# Fitting a minibinder to ribosomal protein bS6

How can a small helical protein cover a surface that mixes greasy side chains, charges and exposed backbone? Burying hydrocarbon is favorable, but polar groups stripped of water need new partners. This is the problem posed by the strands and loops of small ribosomal subunit protein bS6 from Chlamydia caviae.

Target sequence: MKEKKAQLYEGAYVFSVTLSEEARRKALEKVTSGITNYGGEILKIHDQGRKKLAYTIRGAREGYYYLIYFTVVPGVIAELWKEYHLNEDLLRFLTLKADAVKEVLEFASLPE

Starting binder, 80 residues: GYSMKNLERALDRAYSMPQPNLTAKEFYARLEKLAEKEGDAAEMLERLRERFGKKVSKSEFLHALMYMDREKIAEQLRKR

The two are predicted to dock like this:
Amino acid sequence: MKEKKAQLYEGAYVFSVTLSEEARRKALEKVTSGITNYGGEILKIHDQGRKKLAYTIRGAREGYYYLIYFTVVPGVIAELWKEYHLNEDLLRFLTLKADAVKEVLEFASLPE
Amino acid sequence: GYSMKNLERALDRAYSMPQPNLTAKEFYARLEKLAEKEGDAAEMLERLRERFGKKVSKSEFLHALMYMDREKIAEQLRKR
């Protein structure tokens, strides 16, 4: 019998800047708990801080940016999307299949 | 010049669609298709990708588009 195999994902999450520090921590915990509730594992969380957005989202010009590396069985991704889509604290999110956990410590910026 | 609203609409549509176990390559292809429907957005996207260069992966590029300073993006698109 073959076991279903968890895969590595990278998730970008942008939270509303209107959240207090405590509310933001709870919102992040909701995201990570959602992953672990489906049997996933959180491998790395990068807190990238408060960032300007490439365009205004629901009136917000800034957001709190987190990058999370985690594992789940691939079928879980659609379920996470459904939860994220309804989460009013999330301005934007992006979940992509990843090859490795990366130290996202380089500033990704355009040349001057 | 370029119209940032065209790129913004393509990005918003791409990020708002279901994300069922996508690689960065697959998501980028989705964004390209959406950008083709939005005036000069496809040209803008291609030019921005070229400006980041080969060392920046598609996933890093896609993440950067989420939080990149709008004014810096516009400036880069105006350069030759």

Every structure and outcome here comes from computation, so each is plausible but unconfirmed by measurement. Each mutant is built from and compared with the reference, the best design so far. Substitutions and numbered positions always belong to the binder.

## The target's tail and strands

What do Q to S at position 76 and K to R at position 79 do?

Prediction: The mutant comes out level, and the reference stays. In the binder's last helix, serine still touches target L110 but loses glutamine's hydrogen bond to the P111 backbone. The arginine bonds to the backbone of target E112, perhaps compensating.

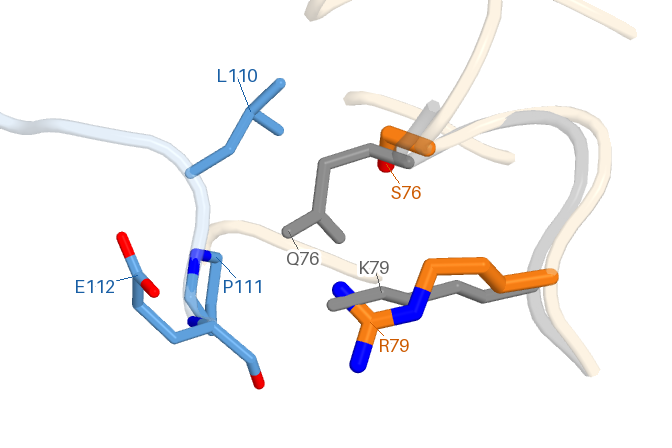
Q to S at position 76 and K to R at position 79, with old side chains gray, new ones orange, and target L110, P111 and E112 blue. Here and below, any dashes link polar atoms that lie close in one sampled model; the discussion ignores those that don't recur across predictions.

How about N to G at position 21 with Y to V at position 67?

Prediction: This mutant is predicted to bind more tightly and becomes the reference. The loop glycine gives up a hydrogen bond to target Y9. Valine, in helix 4, keeps tyrosine's contacts with target K51 and Y65 and adds F107. A smaller side chain may fit better here, though neither substitution is tested alone.

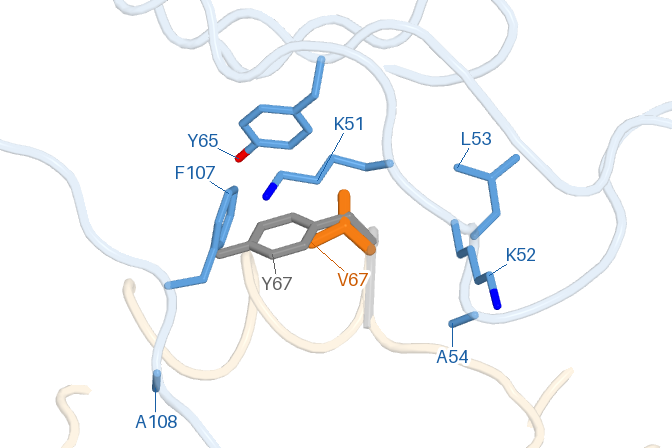
Y to V at position 67, near target K51, Y65 and F107.

What follows from Y to F at position 15, L to V at 22, F to H at 27 and E to M at 60?

Prediction: Computed affinity is much lower. Phenylalanine trades target R92 for Y55, histidine puts a polar ring against L94 and L96, and methionine forfeits a salt bridge to K102. Valine keeps its backbone bond, but nearby loop bonds to target W81 and F93 disappear. Any of these changes could contribute.

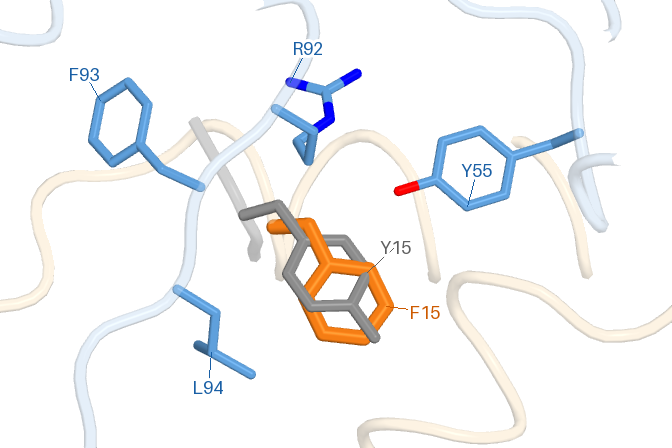
Y to F at position 15, near target Y55, R92 and L94.

Do L to I at position 11 and Q to M at position 76 matter?

Prediction: The pair is predicted to be harmless, and is not kept. Isoleucine in helix 1 rests more fully against target Y55, while methionine loses the bond to P111 and only grazes L110.

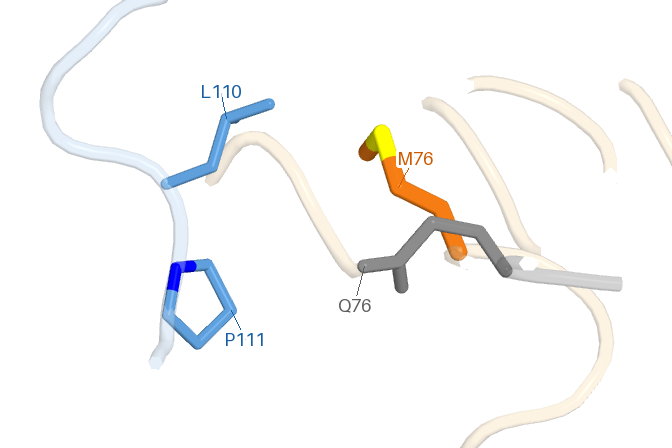
Q to M at position 76, beside target L110 and P111.

What about M to A at position 68 with Q to N at position 76?

Prediction: Expected affinity is similar, so the reference stands. Alanine loses contact with target L110 but keeps the backbone bond to A54, which needs no long side chain. Asparagine preserves the amide and its bond to target P111.

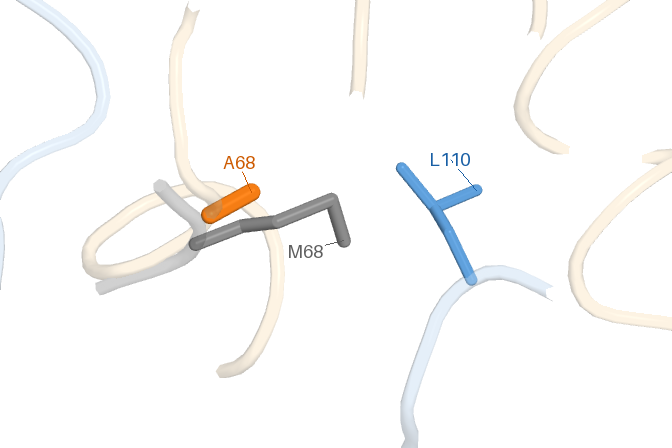
M to A at position 68, beside target L110.

## The binder's first loop and the surrounding helices

How does the binder take S to Q at position 16, Q to M at 19, L to T at 22 and L to Y at 62?

Prediction: It is predicted to bind far more weakly. Binder Q19 lies against target W81, F93 and L94 and hydrogen-bonds to the F93 and T95 backbone. Methionine lacks that amide and finds no lasting contact, nor do the new residues at 16 and 62. Position 22 also loses its bond to target K97, suggesting a loosened loop.

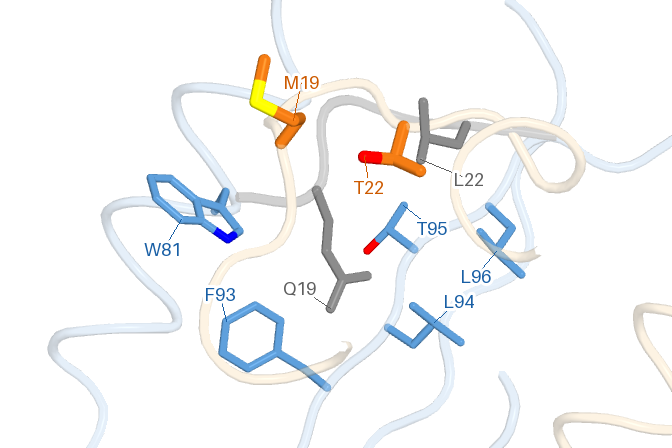
Q to M at position 19 and L to T at position 22, near target W81, F93 and T95.

What comes of F to M at position 52 and R to P at position 70?

Prediction: The mutant ties in the prediction and is set aside. Methionine in helix 3 holds target L110 but releases A108, while proline settles against A54. Binder S59 loses its bond to target E10 with no evident net cost.

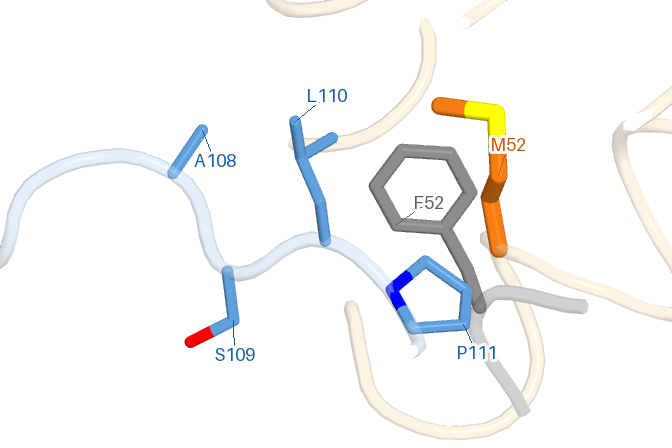
F to M at position 52, near target A108 and L110.

Where do Y to F at position 15, Q to H at 19, V to Y at 67 and M to I at 68 lead?

Prediction: Together they are predicted to weaken binding. Histidine keeps the bond to target T95 but loses the F93 bond and W81 contact. The other substituted positions keep their partners, which points toward position 19, although bulk at 67 could also matter.

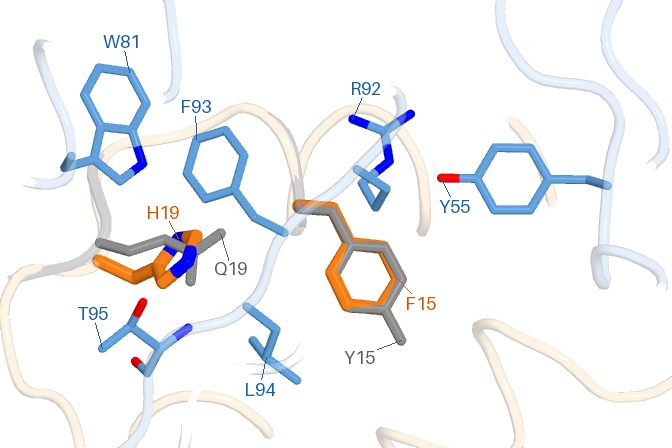
Q to H at position 19 and Y to F at position 15, near target W81, R92 and T95.

And Q to V at position 19 with Q to I at position 76?

Prediction: This mutant comes out far behind in the prediction. Neither hydrocarbon side chain can replace glutamine's hydrogen bonds to the target backbone. Earlier mutants tolerate losing the bond at 76, so position 19 is the likelier cause.

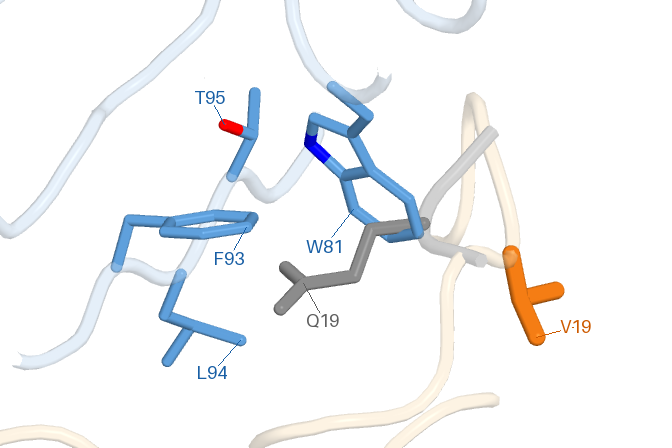
Q to V at position 19, near target W81, F93 and T95.

What happens with P to V at position 18 and R to S at position 51?

Prediction: Modelled affinity hardly moves, and the reference remains. Serine meets target P111, while valine only brushes W81. The loop loses bonds to target W81 and F93, but binder G21 gains one to T95 and binder P20 gains packing, possibly offsetting the losses.

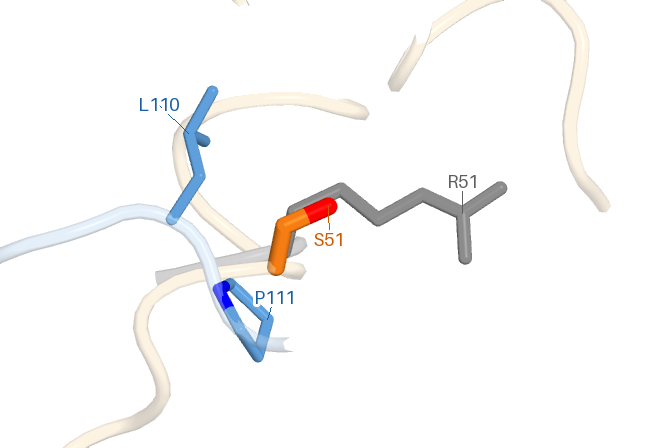
R to S at position 51, beside target L110 and P111.

How do M to S at position 17 and M to Y at position 66 fare?

Prediction: The pair is predicted to be harmful. Serine retains the backbone bond to target W81. Tyrosine reaches target V14, Y65 and the F93 backbone, but gives up L94 and a backbone bond to A54. Flexible methionine may suit this patch better than a rigid ring.

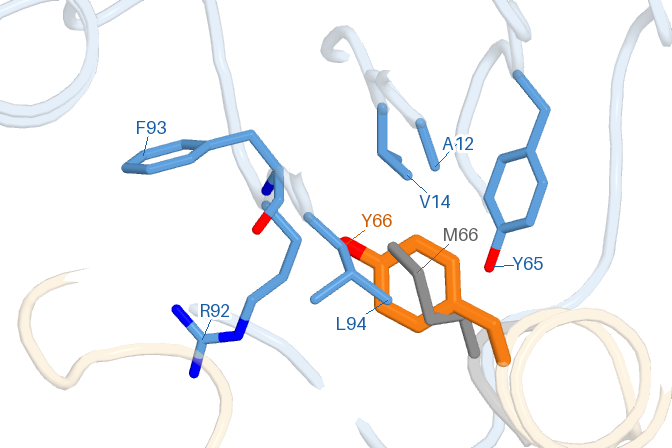
M to Y at position 66, among target A12, V14, Y65 and R92.

What is the effect of D to A at position 12, Q to H at 19, S to L at 59 and D to Y at 69?

Prediction: Predicted affinity is far lower. The original residues form salt bridges to target R92 and K52, and hydrogen bonds to E10, F93 and T95. Disturbing them together plausibly explains the drop, but the mutant cannot be placed reliably, so its contacts are unknown.

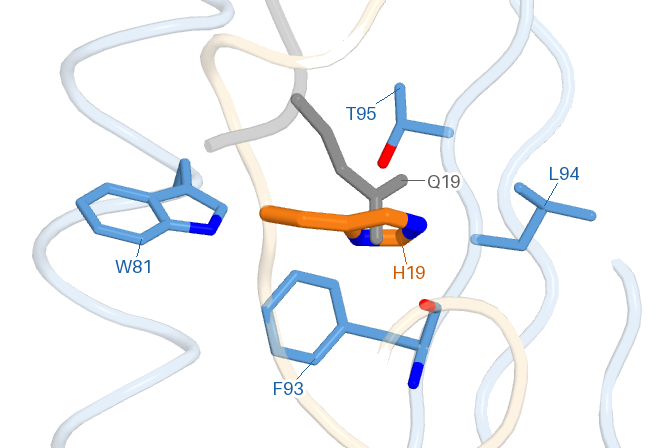
Q to H at position 19, overlaid on the reference's pose near target W81, F93 and T95.

## Around target Y55 and L110

What about S to T at position 16, F to M at 27, F to M at 52 and K to D at 58?

Prediction: The set is predicted to strengthen binding and is carried into the new reference. Binder M27 keeps target L94 and L96, while binder M52 adds S109 to A108 and L110. Threonine skims the target, and aspartate makes no stable contact. Binder R70 also gains a backbone bond to target L53. Flexible methionines may let the helices settle, but no substitution earns the credit alone.

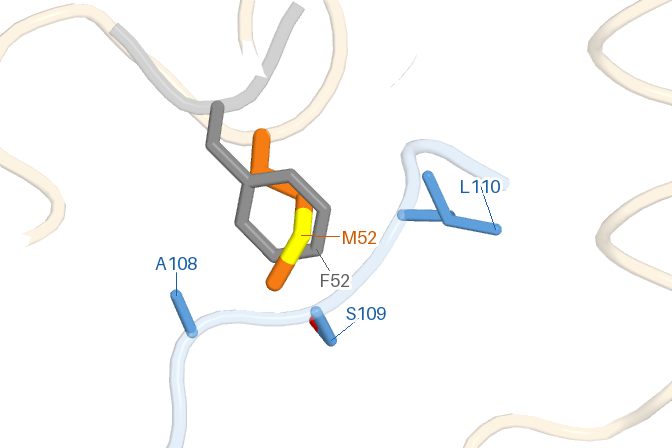
F to M at position 52, beside target A108, S109 and L110.

Do E to A at position 8 and M to E at position 17 change anything?

Prediction: The mutant falls behind in the prediction. Both positions keep their partners, so their own contacts do not explain it. The cost may be indirect, since binder D12 and R70 lose backbone bonds to target Y55 and L53.

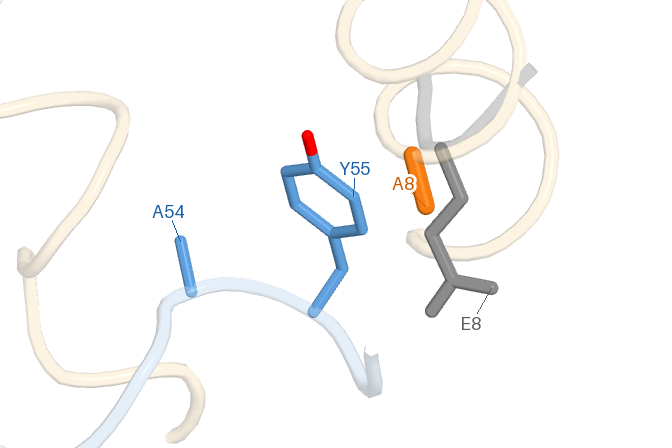
E to A at position 8, near target A54 and Y55.

How about V to F at position 56 with V to Y at position 67?

Prediction: This mutant is expected to bind more weakly. The rings meet the same target residues as the valines: A108, K51 and Y65. Elsewhere, contacts with target S109, E10 and F93 vanish, suggesting that extra bulk disturbs the fit.

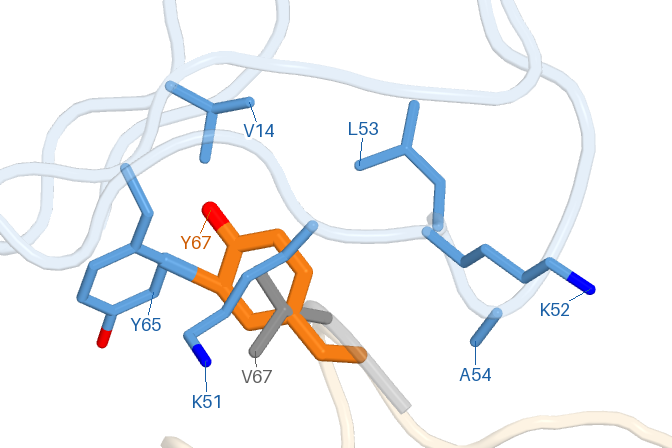
V to Y at position 67, near target K51 and Y65.

What do M to A at position 68 and Q to N at position 76 do in this reference?

Prediction: They are again predicted to be harmless, and are not kept. Alanine lets go of target L110, but the bonds to A54 and P111 survive.

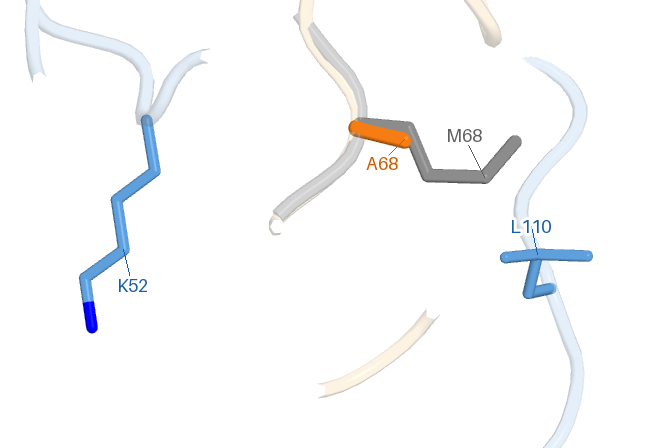
M to A at position 68, near target K52 and L110.

## What the whole site wants

The best design combines N to G at position 21 and Y to V at 67 with S to T at 16, F to M at 27 and 52, and K to D at 58. Its interface is modelled with confidence, and it comes out far ahead of the start in the prediction.

Final binder: GYSMKNLERALDRAYTMPQPGLTAKEMYARLEKLAEKEGDAAEMLERLRERMGKKVSDSEFLHALMVMDREKIAEQLRKR

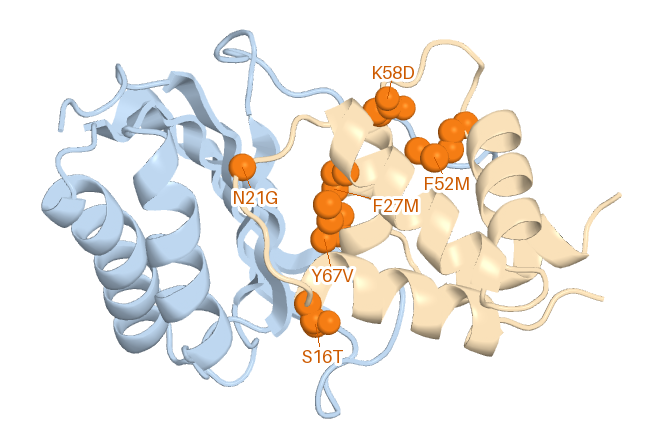
The final complex, with the target pale blue, the binder pale orange and side chains that differ from the start as orange spheres.

The predictions favor glutamine at binder position 19, where its amide meets the backbone of target F93 and T95. They also favor methionines at 27 and 66 over the strands, another at 52 against the tail, and compact valine at 67. The best design retains binder D12 and D69 opposite target R92 and K52, and binder S59 and H63 opposite target E10. Positions 68 and 76 are more forgiving.

The predictions discourage replacing the glutamine at 19, putting tyrosine at 66 or 67, and removing several polar partners at once. Because every mutant combines substitutions, these preferences remain inferences.